# Substitutions in a minibinder against a Bacillota HTH protein

A glycine sits partway along one helix of the target, an HTH cro/C1-type domain-containing protein from Bacillota. With no side chain, it leaves a gap among bulky leucines. The sequence used may represent one domain of the protein.

Target: MFDYSRFYRIYTQHLRKYYEVSQQNLAKAIQIPNSSLSKIEAGKQEMDEKTFKKVIVFFEKIDEDFRFSFDPDLVEEVESWNRKSVHAFLMMTYESMAYEIKPILDNSKYLHSFAYFHIRLLQGLYDNFLDIDCMEQIKELIDSIIFKIIII

Starting 79-residue binder: GFRRIRRELEDAIAEFRNADDDEFHEKLSDLIEEINFAGEFVALILREAGREDADELLEKIYEKADELYDEQIEAFRRR

Co-folded model of the target and the binder:
């Protein structure tokens, strides 16, 4: 089941960084305390759909080319490609599929929708299709994440 | 390979370590999002590779990010 609450907070942070809007200015624009927006973006407080729609309205006003689609079917479309792409990556057959994936990555309808993070993951895979020793590289990434968190 | 994801995480750590008090909350939020994205990427690959522990690992990464947030907020308030 798609986690809308997680999506609302993370996509809000994405838009804020992309358009270079501070937490303070966004919180003011959508009429919530700045401390609430900070907690939301850090995953300590949930954002409801009403607040998320205020975020969308704000960014649609400042960029006429940004139009967010609330169509949940776009998620399923990209999820299917993610699964096929990871499978092809692991089986070393990704090159034959890459030409089908590129138009999806370039299509702004997925970037401006609930499929945003699935597209980011697909882009990550497209950028990094590697040789057969994938599991060792995955282990190294896991260790890097854990090690860096501990050191902070 | 996965070097871009590591580099982005390392950059977020460095930016957080070097952040002014004005930047603290934004750079902490940035770091948390980078950690979570890296975890989600790993979990996607592990899940499709048939690893049964992919979701458990992702939950542990989320838990570590939450702990980091709480520790850093507490430390900031004591400054």
């Amino acid at each position: 089941m798609f986690d809308y609450s997680r999506f609302y907070r993370i996509y809000t942070q994405h838009l804020r960084k992309y358009y270079e809007v501070s937490q303070q200015n966004l919180a003011k624009a959508i009429q919530i305390p700045n401390s609430s927006l900070s907690k939301i973006e850090a995953g300590k407080q949930e954002m409801d759909e009403k607040t998320f729609k205020k975020v969308i309205v704000f960014f649609e006003k400042i960029d006429e080319d940004f139009r967010f689609s609330f169509d949940p079917d776009l998620v399923e479309e990209v999820e299917s490609w993610n699964r096929k792409s990871v499978h092809a990556f692991l089986m070393m057959t990704y090159e034959s599929m890459a030409y089908e994936i590129k138009p999806i990555l370039d299509n702004s309808k997925y970037l401006h929708s609930f499929a945003y993070f699935h597209i980011r993951l697909l882009q990550g895979l497209y950028d990094n299709f590697l040789d057969i020793d994938c599991m060792e590289q995955i282990k190294e990434l896991i260790d890097s994440i854990i090690f860096k968190i501990i050191i902070i | 390979g996965f070097r871009r994801i590591r580099r982005e995480l390392e950059d977020a750590i460095a930016e957080f370590r070097n952040a002014d008090d004005d930047e603290f909350h934004e750079k902490l939020s940035d770091l948390i999002e980078e950690i979570n994205f890296a975890g989600e990427f790993v979990a996607l690959i592990l899940r499709e590779a048939g690893r049964e522990d992919a979701d458990e690992l992702l939950e542990k990464i989320y838990e570590k990010a939450d702990e980091l947030y709480d520790e850093q907020i507490e430390a900031f308030r004591r400054r």

Every structure and outcome here was computed, and none was measured. Each mutant was made from the running best and compared with it.

## R6T

R6T, in the binder's first helix, scored above the starting design and became the running best. The start could not be placed reliably on the target, whereas the mutant could, with T6 grazing target L141, S144 and K148. Such faint contacts did not explain the gain.

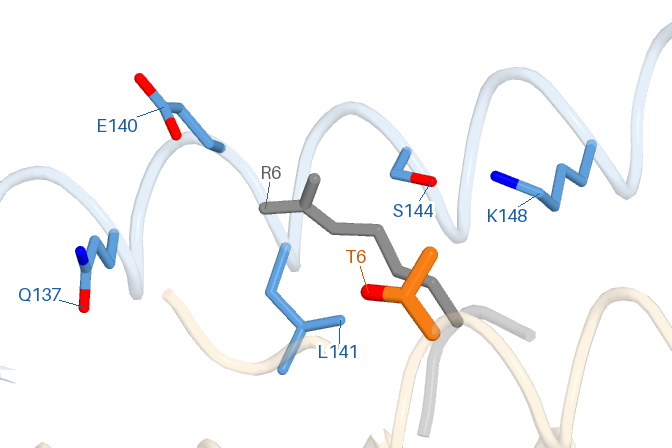
R6T near target L141, S144 and K148, with the old side chain gray, the new one orange and target residues blue. These views use one predicted model apiece and draw its polar contacts as dashes; the discussion ignores those that don't recur across predictions.

## E40D

The modelled interface improved with E40D, which was kept. In the binder's second helix, both glutamate and aspartate formed a salt bridge with target R6 and rested against target F117. The shorter side chain may have held the same charge with less flexibility.

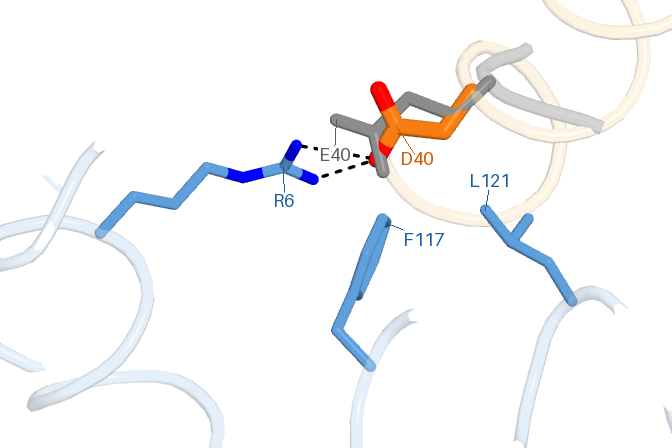
E40D with target R6, F117 and L121.

## F41L

F41L, next along that helix, was predicted to stabilize the complex and was carried forward. Both side chains lay against target L121, G124 and L125, so the smaller leucine perhaps fitted the hollow at the glycine more comfortably. Elsewhere, binder I5 gained contact with target N128, while binder F2 left target F89.

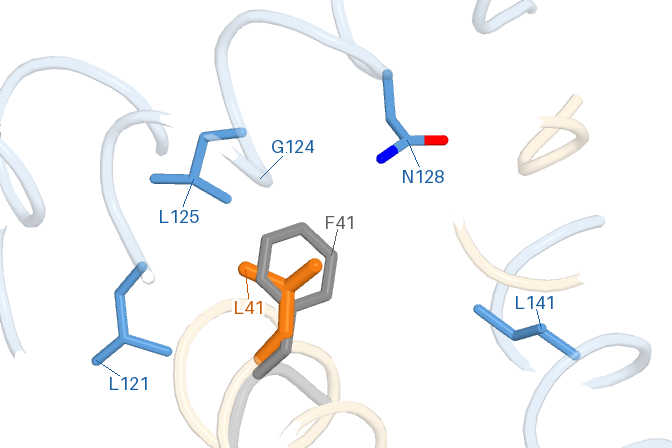
F41L with target L121, G124 and L125.

## L9N

Predicted binding was weaker with L9N, and leucine stayed. In the first helix, L9 had leaned on target K148, whose side chain is largely hydrocarbon, but the short, polar asparagine found no lasting partner. Binder F2 and I5 also lost target I132 and N128, respectively, suggesting that this end of the binder had loosened.

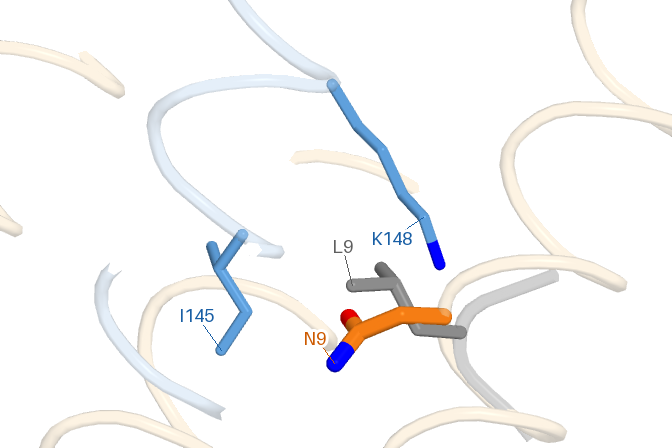
L9N with target I145 and K148.

## F37D

F37D scored far below the running best and was dropped. The ring, on the second helix, had covered target R120 and L121, and without it the binder had no dependable placement. Aspartate might in principle pair with the arginine, but it probably could not replace that broad nonpolar surface.

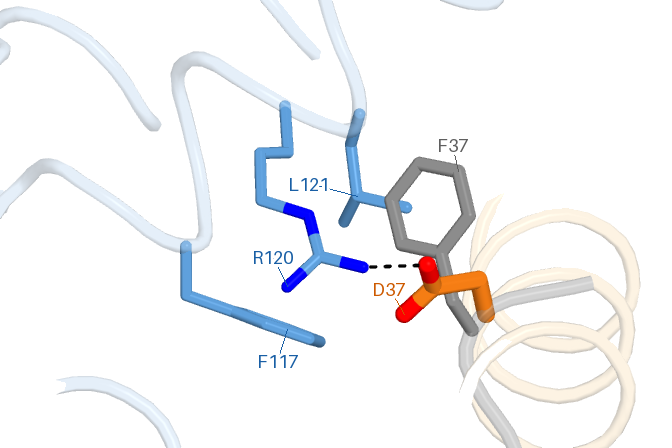
F37D with target F117, R120 and L121.

## D40E

The reversal D40E was predicted to destabilize the complex, so aspartate remained. Glutamate kept the salt bridge to target R6 but lost contact with target F117. Binder E48 also lost its hydrogen bond to target H87, and binder D66 its salt bridge to target K44. The shorter acid had now come out ahead in both directions.

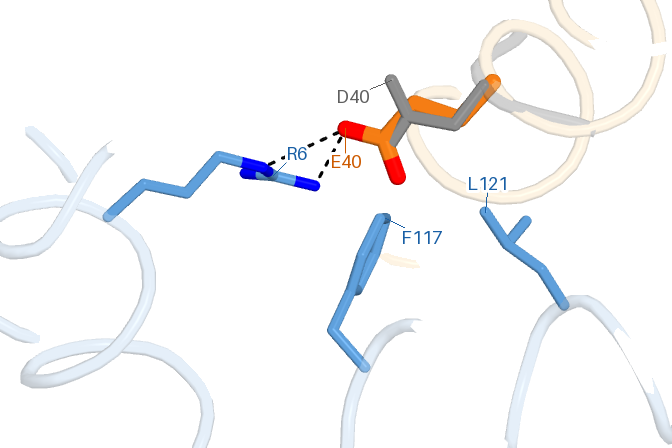
D40E with target R6, F117 and L121.

## R4K/T6R/K60R

With R4K/T6R/K60R the modelled interface improved, and all three were retained. In the first helix, K4 preserved the salt bridge to target D127 and added a backbone hydrogen bond to target N128. The restored binder R6 lay against target L141 and hydrogen-bonded to S144, where threonine had made only glancing contacts. On the third helix, R60 lost lysine's faint touch on target I146.

No single substitution could be credited, but arginine at position 6 was evidently acceptable in this background.

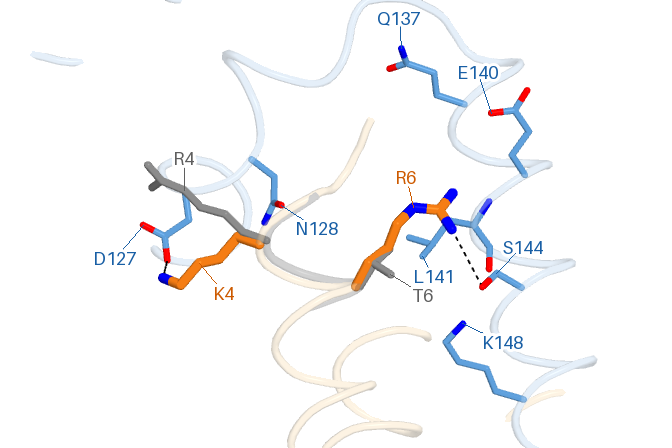
R4K and T6R with target D127, N128, L141 and S144.

## G1A/R17K/E33R/Q72L

G1A/R17K/E33R/Q72L scored far below the running best and was discarded. The model no longer settled on a binding arrangement. Binder G1, R17 and Q72 had only brushed the target, whereas E33, on the second helix, had formed a salt bridge with target R120. Charge reversal there was a plausible culprit, though it was not tested alone.

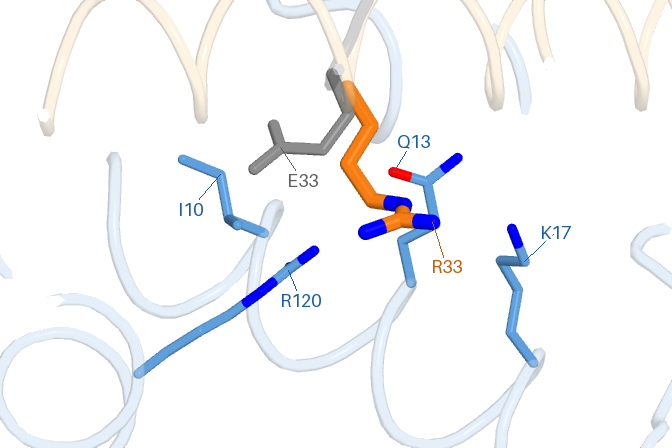
E33R with target I10, Q13, K17 and R120.

## R6K/E10V/E48D

Predicted binding was much weaker for R6K/E10V/E48D, so none was kept. The binder's position became uncertain. Previously, its R6 had engaged target L141 and S144, E10 had paired with target K148, and E48 had lain across target R83 and V86 while hydrogen-bonding to H87. Lysine and aspartate preserved charge but changed reach, and valine removed a charge. Their separate effects were unresolved.

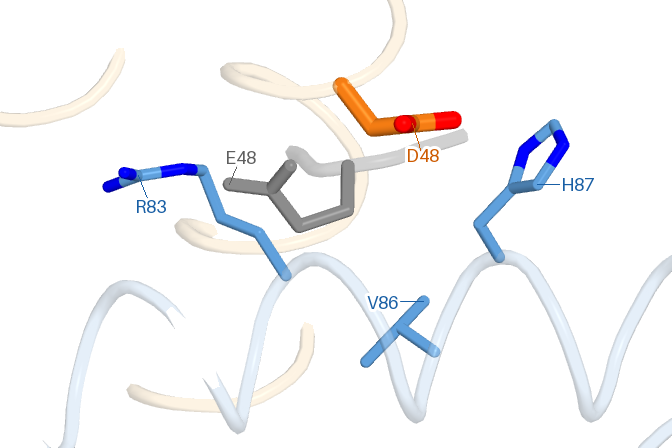
E48D with target R83, V86 and H87.

## F2L

F2L, in the binder's N-terminal loop, scored below the running best and was set aside. Leucine still met target N128, I132, I138 and L141, but lost Q137 and the backbone hydrogen bond to D131. Nearby, binder I5 left target L141, and binder R6 exchanged its bond to target S144 for a salt bridge with E140. In this background, the smaller side chain seemed to unsettle the terminus.

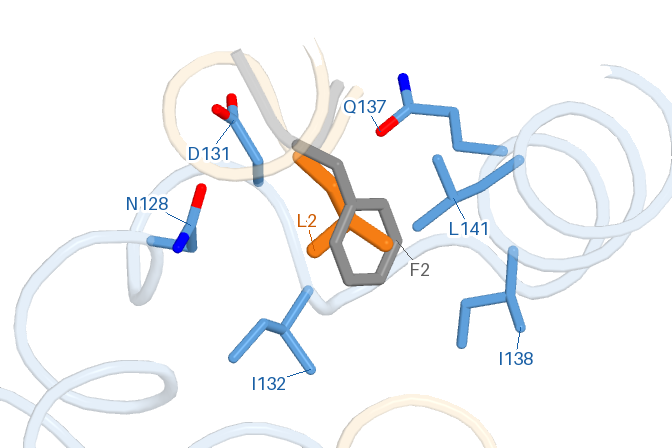
F2L with target N128, D131, I132, Q137, I138 and L141.

## E10N

E10N left predicted binding essentially unchanged, and the running best stood. The first helix lost its salt bridge to target K148, and asparagine made no consistent contact in its place. That ion pair apparently contributed little, as is common for solvent-exposed ones.

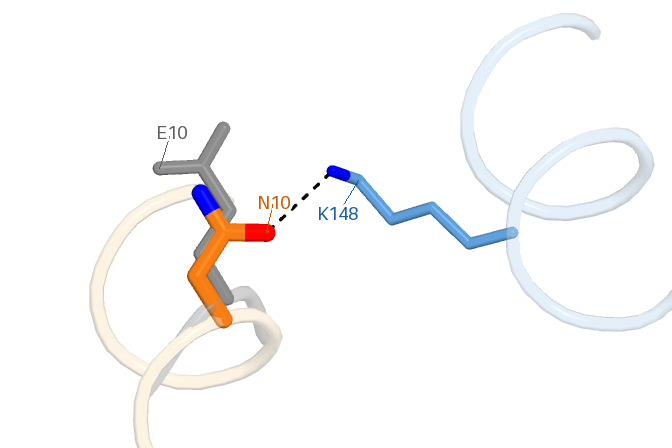
E10N with target K148.

## F2L/E34Q/F37Y/V42I

F2L/E34Q/F37Y/V42I was predicted to stabilize the complex and became the running best. Y37 kept the ring against target R120 and L121 and added a hydrogen bond to the R120 backbone. I42 touched target L141 and I142, giving up valine's contact with I138. L2 held only target N128 and L141, and position 34 had no persistent partner before or after. Elsewhere, binder F16 reached target I152, while binder E33 lost its bridge to target R120.

Since F2L alone had scored lower, the gain probably depended on the other substitutions. Tyrosine offered an attractive explanation, but was not isolated.

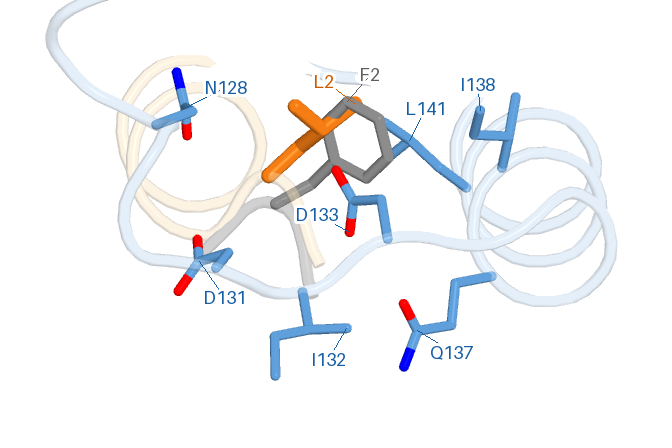
F2L with target N128, I132, I138 and L141.

## E26Y

The modelled interface deteriorated sharply with E26Y, which was rejected. On the second helix, glutamate had nestled against target R16 and Q23, with a salt bridge to the former and a hydrogen bond to the latter's backbone. Tyrosine only lay against target K17, and binder S29 lost its hydrogen bonds to target Q13 and Q23. The bulky, neutral ring likely disrupted a connected polar network.

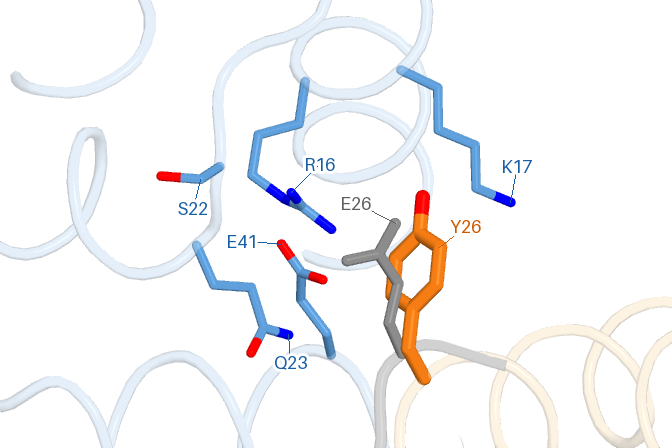
E26Y with target R16, K17 and Q23.

## S29W

S29W, one turn along, scored far below the running best, so serine stayed. It had fitted against target E41 and A42, hydrogen-bonding to Q23 and, through a backbone interaction, to Q13. Tryptophan met target R9 instead, and binder E26 lost its salt bridge to target R16. There was probably too little room for an indole.

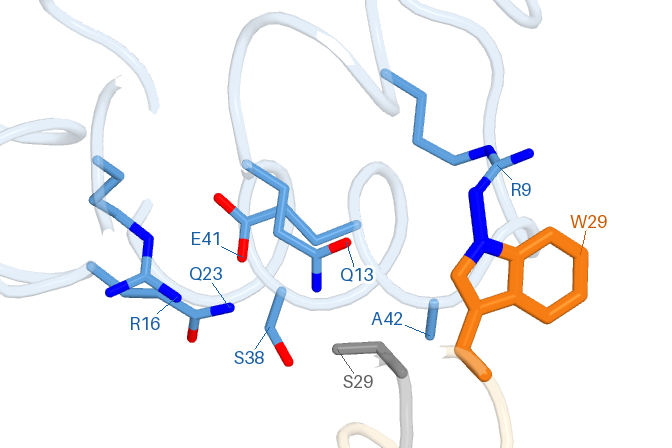
S29W with target R9, Q13, R16, Q23, E41 and A42.

## I5L

Predicted binding was stronger with I5L, and it was adopted. Isoleucine had only skimmed target N128 and L141, whereas leucine settled against L141 and made a backbone hydrogen bond to N128. Branching farther from the backbone may have suited both the start of the first helix and the adjoining target surface.

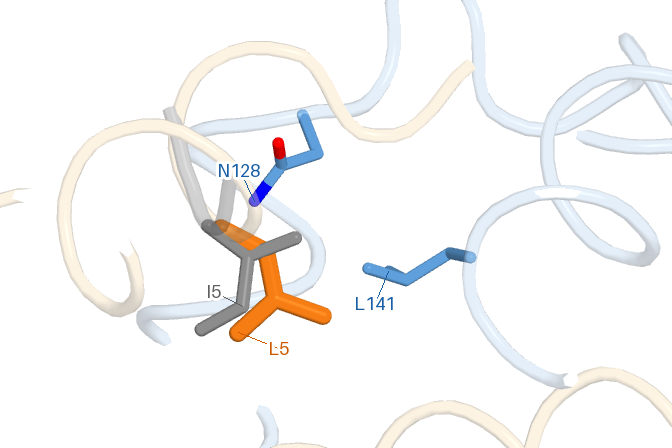
I5L with target N128 and L141.

## D66Q

With D66Q the modelled interface deteriorated, and aspartate was retained. This third-helix position had formed a salt bridge with target K44, which neutral glutamine scarcely reached. Binder S29 also lost contact with target A42. Unlike the charge at position 10, this one appeared to matter.

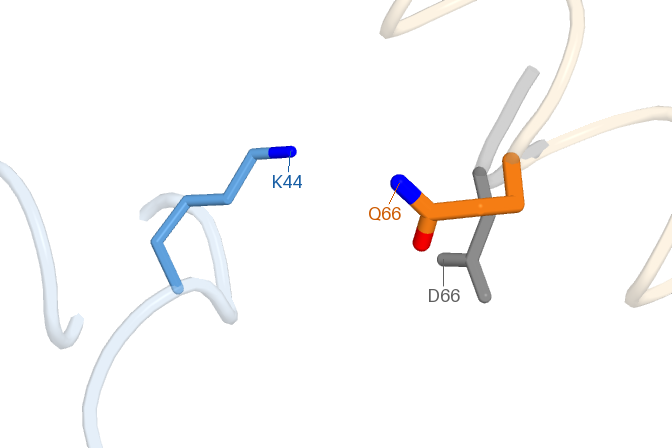
D66Q with target K44.

## What the predictions favor

The best design overall was the one produced by I5L. It scored far above the start and had a confidently modelled interface.

Final binder: GLRKLRRELEDAIAEFRNADDDEFHEKLSDLIEQINYAGDLIALILREAGREDADELLERIYEKADELYDEQIEAFRRR

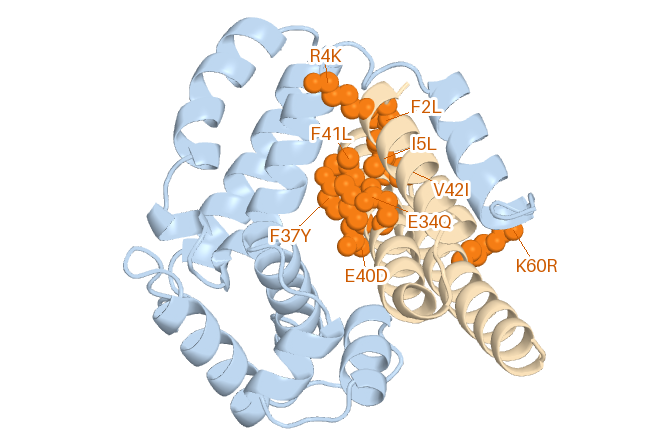
The final complex, with the target pale blue, the binder pale orange and side chains that differ from the start as orange spheres.

The predictions favored a nonpolar center on the binder's second helix: an aromatic ring at 37 against target R120 and L121, and leucine at 41 over target G124. Binder I42, L44 and I45 extended that patch, though none was tested alone. On the first helix, leucine suited positions 5 and 9, which ended up against target L141 and I145, respectively.

Around this center, the models favored specific polar partners: binder D40 for target R6, E26 for target R16, D66 for target K44, and a small serine at 29 beside target Q13 and Q23. The charge at 10 seemed dispensable, while the choices at 2 and 6 could not be separated from their background.

The substitutions to avoid, on these predictions, were bulky aromatics at 26 or 29, short polar or acidic replacements for the hydrophobes at 9 and 37, a longer acid at 40, and loss of the charge at 66.